User: The target is a bacterial Rieske domain-containing protein: MPNAAFMFVKLASQSELPAEGEAKEFALGDKVICVANVNGVISAIDNVCLHRGGPLGQGTIEGDKLVCPWHGWQWDPKTGQAAHNPAAKLAIYPLKIENGEVMIEV
The starting design is a 68-residue minibinder: QKPRALMTVEERLAHDARGLAETQREILAELRDARRRGDRREAARLARKYRRHLRNAAKSIRKVRRAQ

The two are predicted to dock like this:
Amino acid sequence: MPNAAFMFVKLASQSELPAEGEAKEFALGDKVICVANVNGVISAIDNVCLHRGGPLGQGTIEGDKLVCPWHGWQWDPKTGQAAHNPAAKLAIYPLKIENGEVMIEV
Amino acid sequence: QKPRALMTVEERLAHDARGLAETQREILAELRDARRRGDRREAARLARKYRRHLRNAAKSIRKVRRAQ
């Protein structure tokens, strides 16, 4: 294949989204996507904490940050940046909801 | 090692429990060291960090189980 086009793919149904103040893991092929709900704003980021590989979707939301359950690194789910080291950045995925389906661009 | 997306719930539990236990051991080692130095302020901070870790670890494991 010469080049893959960017496209939105279905991640989950809307009813599976985390409640406000929660994060959740979603499988997409061989990747796991972390989806966080901060004050009603839904964000999708890589699930693997860059510190030691902790599963971010199993973490907690504290204030407006996603907290890795292993060593407590705090991540901004909208930008993918670590709070104390902005050079540490996770991939983020544009997200939209269409016809009750959560779509992300990968 | 198998990608996380392909792990069963049991495999995810085992994997995450190992990572959480390693974190716990690291915090306790730091706490013991602070106590040996007589650094009471740092020891108090680490004791609070330890308690927070236990709460967050329990929440994390419950979330993995609910994925079933």
How does it sit?

Reply: Every structure and effect described here comes from a computational assessment of the interface, not from measurement. On the binder's first helix, H15, L20 and T23 gather around target W70, while E22 and E26 form salt bridges with target R52. On the second helix, S60, K63 and V64 lie against target Q58, and the binder's own R52 pairs with target E62. In the binder's opening loop, R4 pairs with target E25.

User: What do the binder mutations A5→V, N56→L and S60→E do?

Reply: A5 rests on target D30, N56 grazes target T60 and E62, and S60 hydrogen-bonds to the backbone of target Q58. The calculation strongly disfavors this mutant. V5 spreads over target A27 and D30 through V32, L56 meets target V67 and P69, and E60 hydrogen-bonds to target W70. However, the first helix loses contacts with target W70 and R52, which may outweigh those gains.

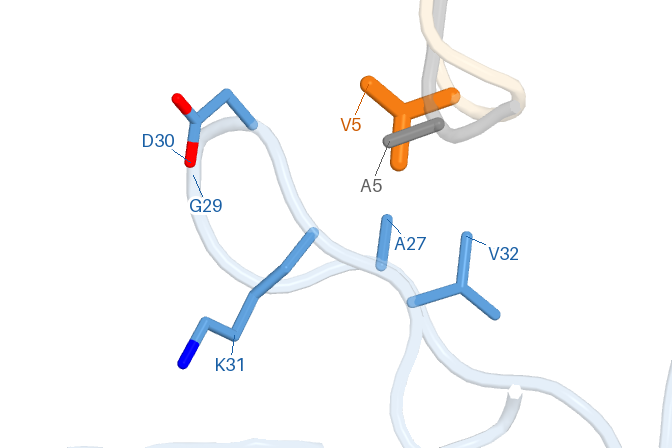
A5→V near target A27, G29, D30, K31 and V32, with the old side chain gray, the new orange and target residues blue. Dashes in these pictures mark polar contacts in a single prediction; the discussion ignores those that don't recur across predictions.

User: What about D16→N with K63→R?

Reply: D16, on the first helix, skims target P55, Q58 and W70, while K63 hydrogen-bonds to the target backbone at A23, G57 and G59. The pair is expected to reduce affinity greatly. No reliable pose emerges; possibly arginine's broader tip fits that backbone niche poorly.

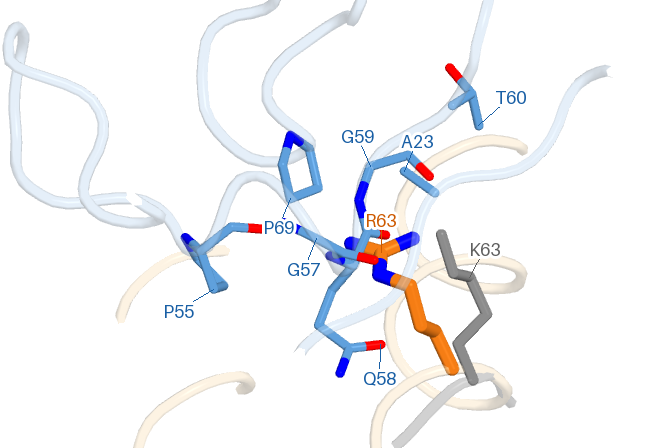
K63→R overlaid on the earlier pose, near target A23, G57, Q58 and G59.

User: And D16→L with G19→V?

Reply: Both original residues only brush target W70. This mutant is heavily disfavored. L16 reaches target P69 and V19 meets target W70, but the binder shifts and its loop loses contacts with target E25, D30 and V32. The added bulk may push the first helix out of position.

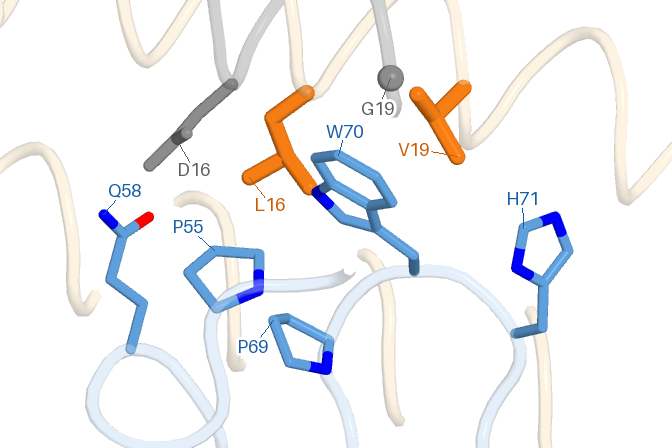
D16→L and G19→V beside target P55, Q58, P69, W70 and H71.

User: How do G19→N, H53→F and K63→E fare?

Reply: G19 and second-helix H53 lightly touch target W70, and K63 bonds to the target backbone. The calculation disfavors them by a wide margin and finds no dependable pose. Glutamate cannot donate lysine's hydrogen bonds, which may contribute.

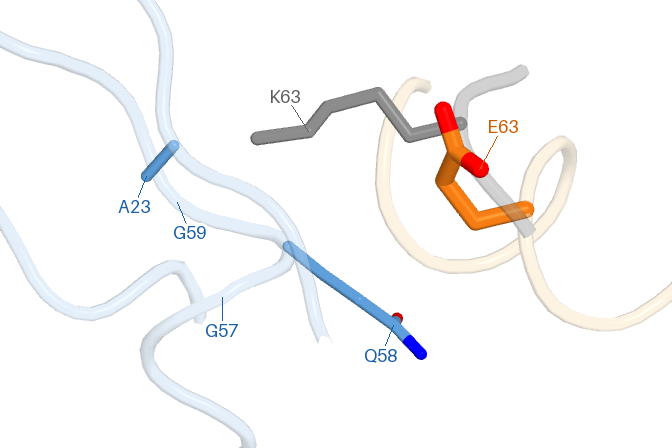
K63→E beside target A23, G57, Q58 and G59.

User: What happens with T23→F and E26→D?

Reply: T23 hydrogen-bonds to the backbone of target W70, and E26 engages target R52 and H71. Predicted affinity falls sharply, and the binder's placement is uncertain. Phenylalanine lacks the hydroxyl and aspartate has a shorter reach, so either could be responsible.

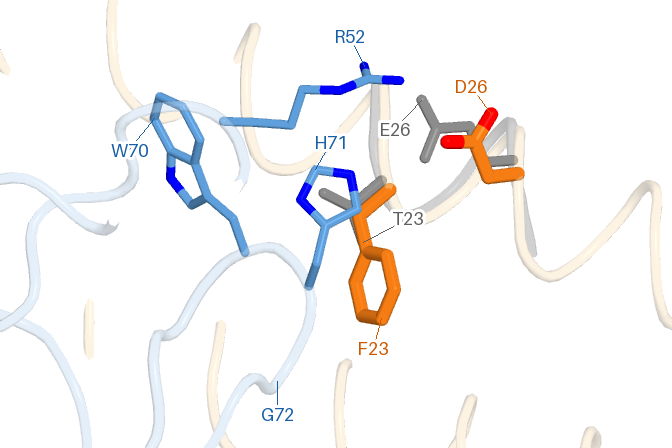
T23→F and E26→D near target R52, W70, H71 and G72.

User: What about T23→S, H53→Q and N56→L?

Reply: T23 lies against target W70 and H71, H53 grazes target P69 and W70, and N56 grazes target T60 and E62. The calculation favors this mutant, so it replaces the start as the incumbent, the design that further mutations build on. S23 keeps the backbone hydrogen bond, Q53 bonds to the backbone of target P69 and W70, and L56 settles onto target T60, V67 and P69. Binder R55 also pairs with target E62. Two marginal positions seem to become useful, although no single mutation can be credited.

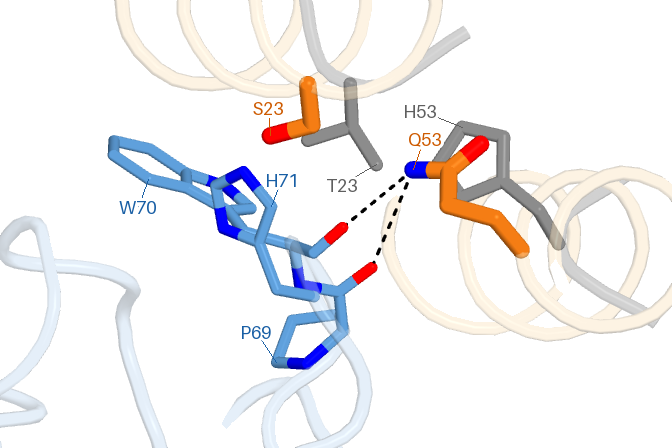
T23→S and H53→Q beside target P69, W70 and H71.

User: On that incumbent, what do R4→Y, L20→Y and R32→E do?

Reply: R4 pairs with target E25 and touches target V32 and P55, L20 covers target P69 and W70, and R32 has no stable partner. The combination is strongly disfavored. Y20 adds a hydrogen bond to target Q58, but Y4 retains only target V32. Losing the loop's salt bridge is a plausible cost.

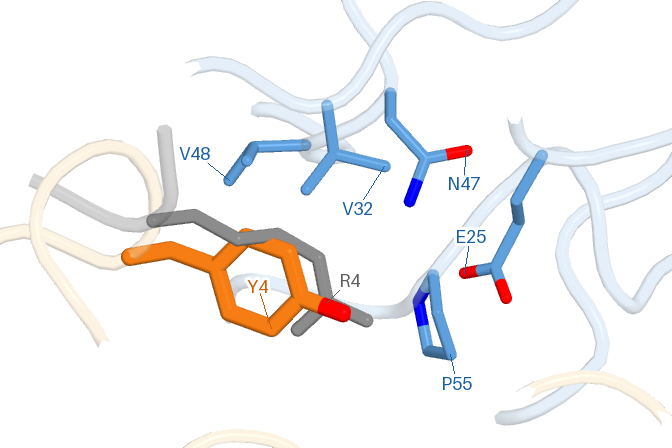
R4→Y near target E25, V32 and P55, with the old binder overlaid on the new pose.

User: And K2→R with R4→Y and L20→Y?

Reply: K2, in the loop, makes no lasting contact, while R4 and L20 meet target E25 and W70 respectively. A large drop in affinity is expected. The tyrosines behave as before, and the salt bridge from binder R55 to target E62 is lost. This suggests that the previous drop does not require R32→E.

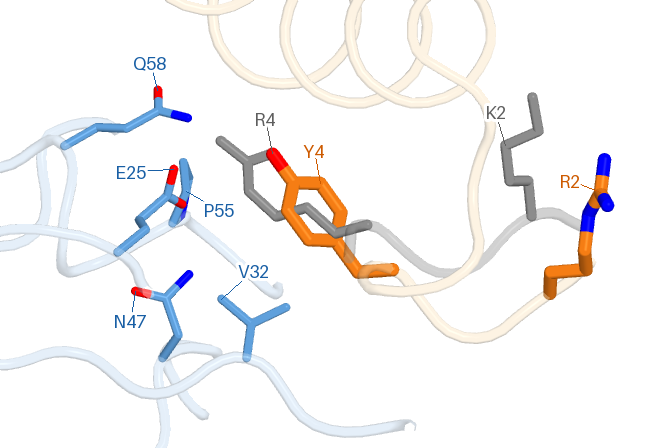
R4→Y and K2→R with target E25, V32, N47, P55 and Q58.

User: How about L13→I, L20→Y and R32→E?

Reply: Of these first-helix residues, only L20 steadily touches the target, at P69 and W70. The calculation heavily disfavors the mutant. Y20 again bonds to target Q58, and binder R4 no longer lies against target E25, V32 and P55. The contacts do not clearly explain so large a loss.

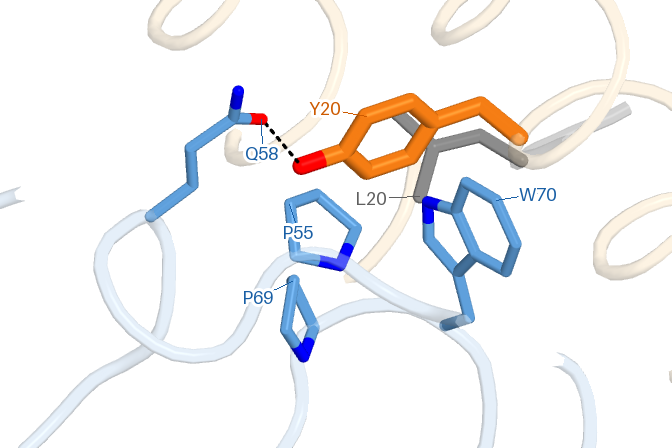
L20→Y among target P55, Q58, P69 and W70.

User: What comes of D16→G, S60→L and K63→E?

Reply: D16 skims target Q58, while S60 and K63 bond to the target backbone at and around it. These mutations are expected to reduce affinity severely, and no trustworthy pose results. Two hydrogen-bond donors disappear, and glycine may loosen the helix.

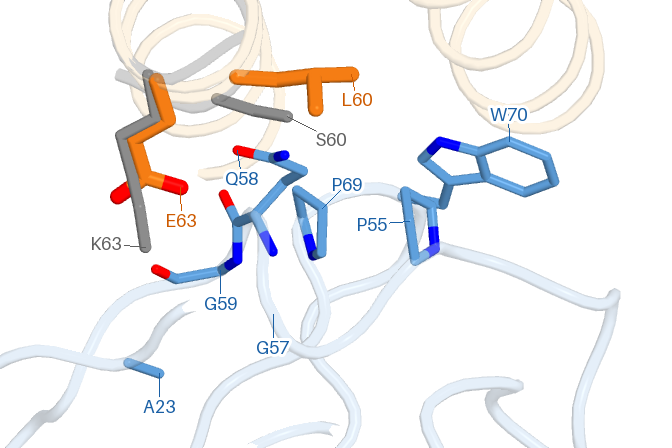
K63→E and S60→L overlaid on the earlier pose, near target A23, G57, Q58, G59 and P69.

User: What about just R4→Y and L20→Y?

Reply: R4 supplies the salt bridge to target E25, and L20 rests on target P69 and W70. The pair is strongly disfavored. Both tyrosines hydrogen-bond to target Q58, but the salt bridges from binder R4 and R55 are gone. The neutral bonds apparently do not make up for those charge pairs.

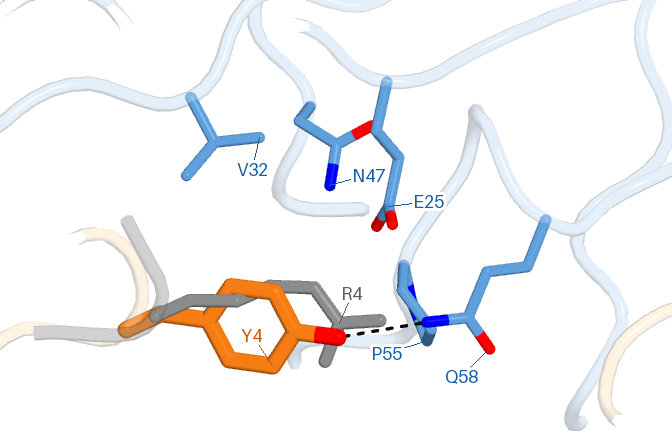
R4→Y beside target E25, V32, N47, P55 and Q58.

User: And D16→T, L20→F and R52→I?

Reply: D16 and L20 sit by target W70, and binder R52 pairs with target E62. The calculation disfavors this mutant greatly, leaving its pose unresolved. Isoleucine cannot form that salt bridge, and both it and threonine are β-branched, which may strain the helices.

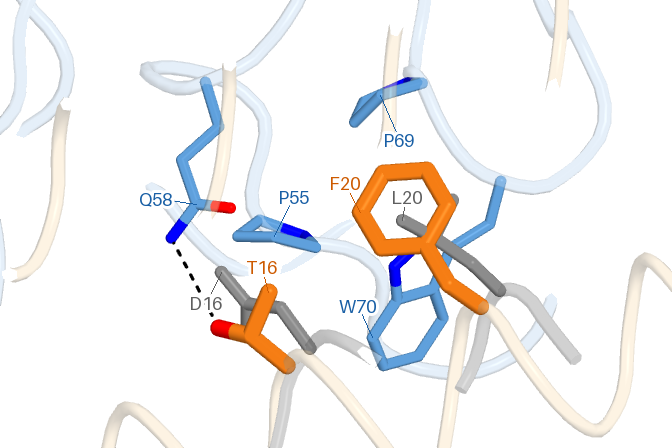
L20→F and D16→T near target P55, Q58, P69 and W70.

User: What do R4→Y and L56→G do together?

Reply: R4 pairs with target E25, and L56 covers target T60, V67 and P69. Expected affinity is much lower, with no reliable placement. Beyond the lost charge, glycine would probably leave that largely nonpolar patch uncovered.

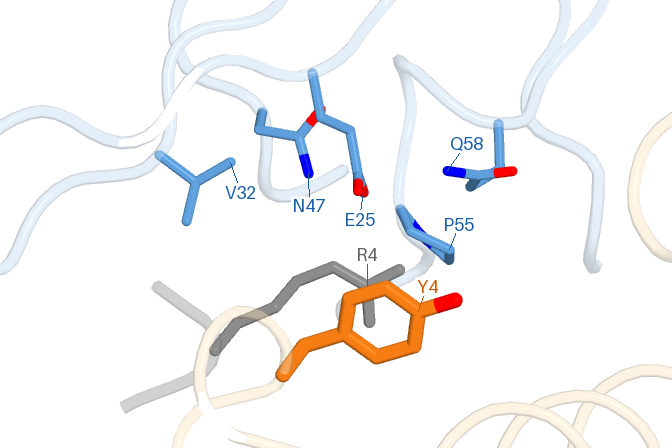
R4→Y near target E25, V32, N47, P55 and Q58.

User: How do R12→H and L56→H compare with the incumbent?

Reply: First-helix R12 also forms a salt bridge with target E25, and L56 lies on the patch around target V67. The mutant is heavily disfavored and has no convincing pose. Histidine, polar and mostly uncharged, probably substitutes poorly for both arginine and leucine.

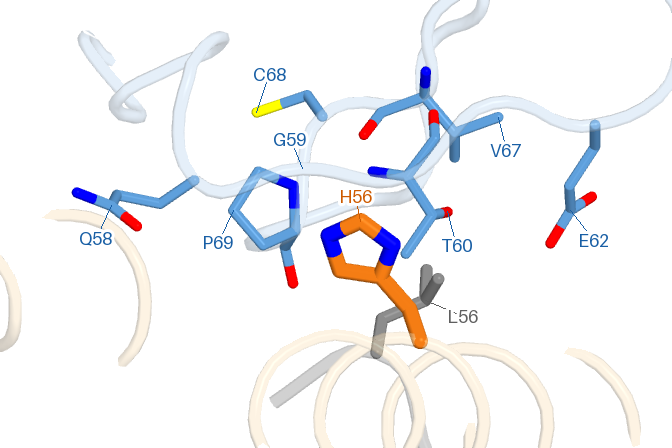
L56→H overlaid on the earlier pose, near target T60, E62, V67 and P69.

User: What about D16→V, R52→Y and K63→Y?

Reply: D16 grazes target Q58, binder R52 pairs with target E62, and K63 bonds to the target backbone. A steep reduction in affinity is predicted. Without a dependable pose, the removal of two positively charged contacts is only a possible explanation.

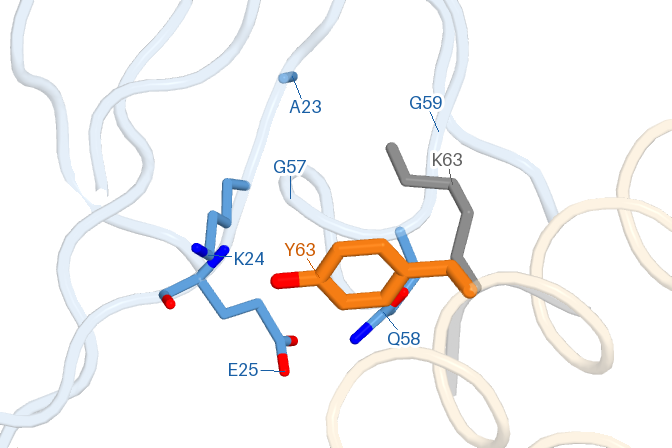
K63→Y overlaid on the earlier pose, near target A23, E25, G57, Q58 and G59.

User: And R4→W, L6→T and E26→W?

Reply: R4 pairs with target E25, nearby L6 brushes target D30, and E26 holds target R52 and H71. The calculation strongly disfavors the set and cannot place the binder reliably. Trading two salt bridges for bulky neutral rings is a likely cause.

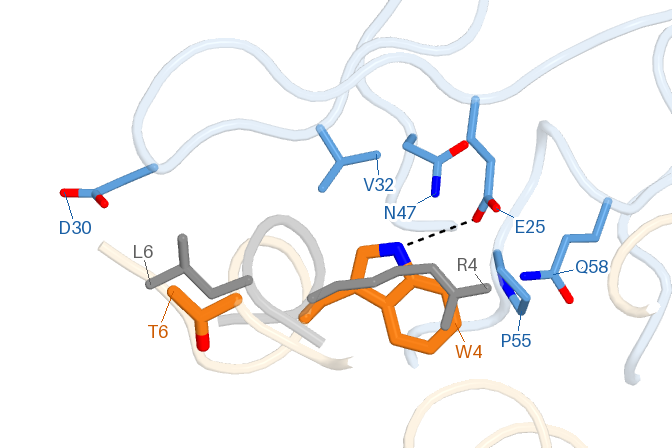
R4→W and L6→T near target E25, D30, V32 and P55.

User: What happens with L20→Y and S60→F?

Reply: L20 rests on target P69 and W70, while S60 touches target P69 and bonds to the backbone of target Q58. This mutant is expected to enhance affinity and becomes the incumbent. Y20 keeps leucine's contacts and hydrogen-bonds to target Q58, as does binder D16, despite nearing the like-charged target E25. Binder K49 gains a bond to the backbone of target H71, while binder R4 loses its close packing. F60 only grazes target Q58, so its contacts do not explain why Y20 is favored in this company and disfavored in the others.

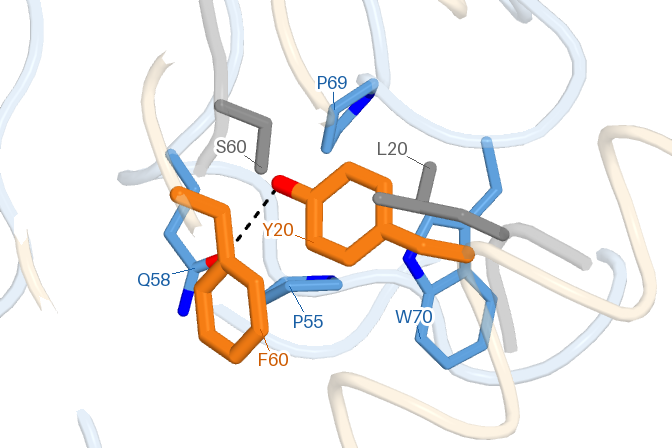
L20→Y and S60→F beside target P55, Q58, P69 and W70.

User: From there, what do Y20→H and K49→A do?

Reply: Y20 contacts target Q58, P69 and W70, and second-helix K49 holds target H71. The calculation disfavors the pair by a large margin. H20 preserves tyrosine's contacts, whereas A49 has no stable partner. That points toward the lost lysine, though the smaller ring may matter too.

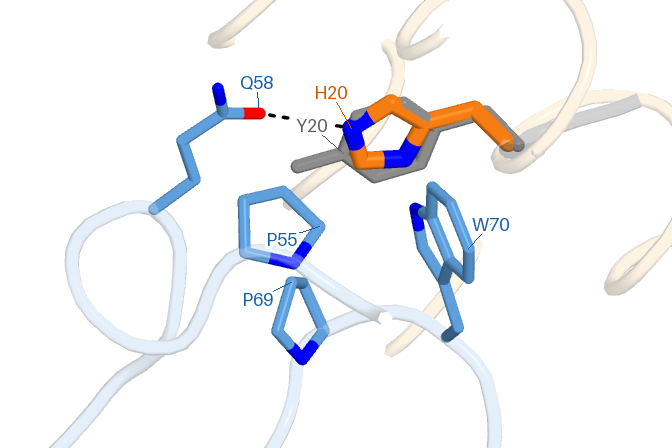
Y20→H among target P55, Q58, P69 and W70.

User: Which design is best overall?

Reply: The one carrying L20→Y, T23→S, H53→Q, N56→L and S60→F is strongly favored over the start, and its interface is predicted with confidence.
Its sequence is: QKPRALMTVEERLAHDARGYAESQREILAELRDARRRGDRREAARLARKYRRQLRLAAKFIRKVRRAQ

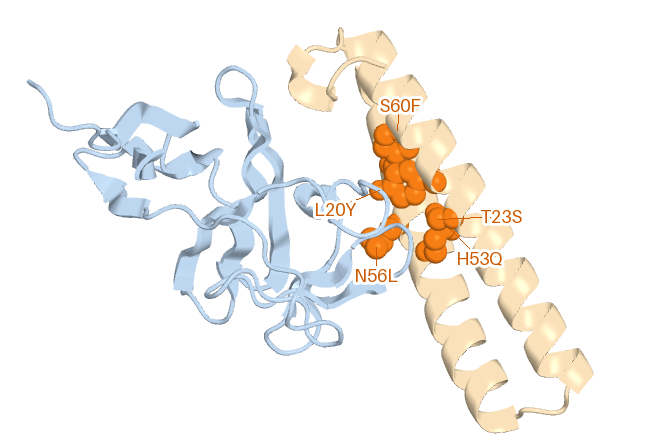
The final complex, with the target pale blue, the binder pale orange and side chains that differ from the start as orange spheres.

User: What does this target want from a binder?

Reply: The predictions favor surrounding target P69, W70 and H71 with both helices. On the first, that means a tyrosine at 20 that also reaches target Q58, a small hydroxyl side chain at 23, and nonpolar I27 against target H71. On the second, it means lysine at 49, glutamine at 53 and a nonpolar leucine at 56. Complementary charges border this core: binder R4 with target E25, binder E26 with target R52, and binder R52 with target E62.

The predictions disfavor mutants that remove those charges, enlarge binder positions 19 or 23, or put glycine or histidine at 56. Every mutant replacing binder D16 or K63 is also disfavored, although K63 is not among the final design's main contacts. Because the mutations all come in groups, these preferences are inferences. Overall, the predictions favor adding contacts around target W70 while keeping the surrounding salt bridges.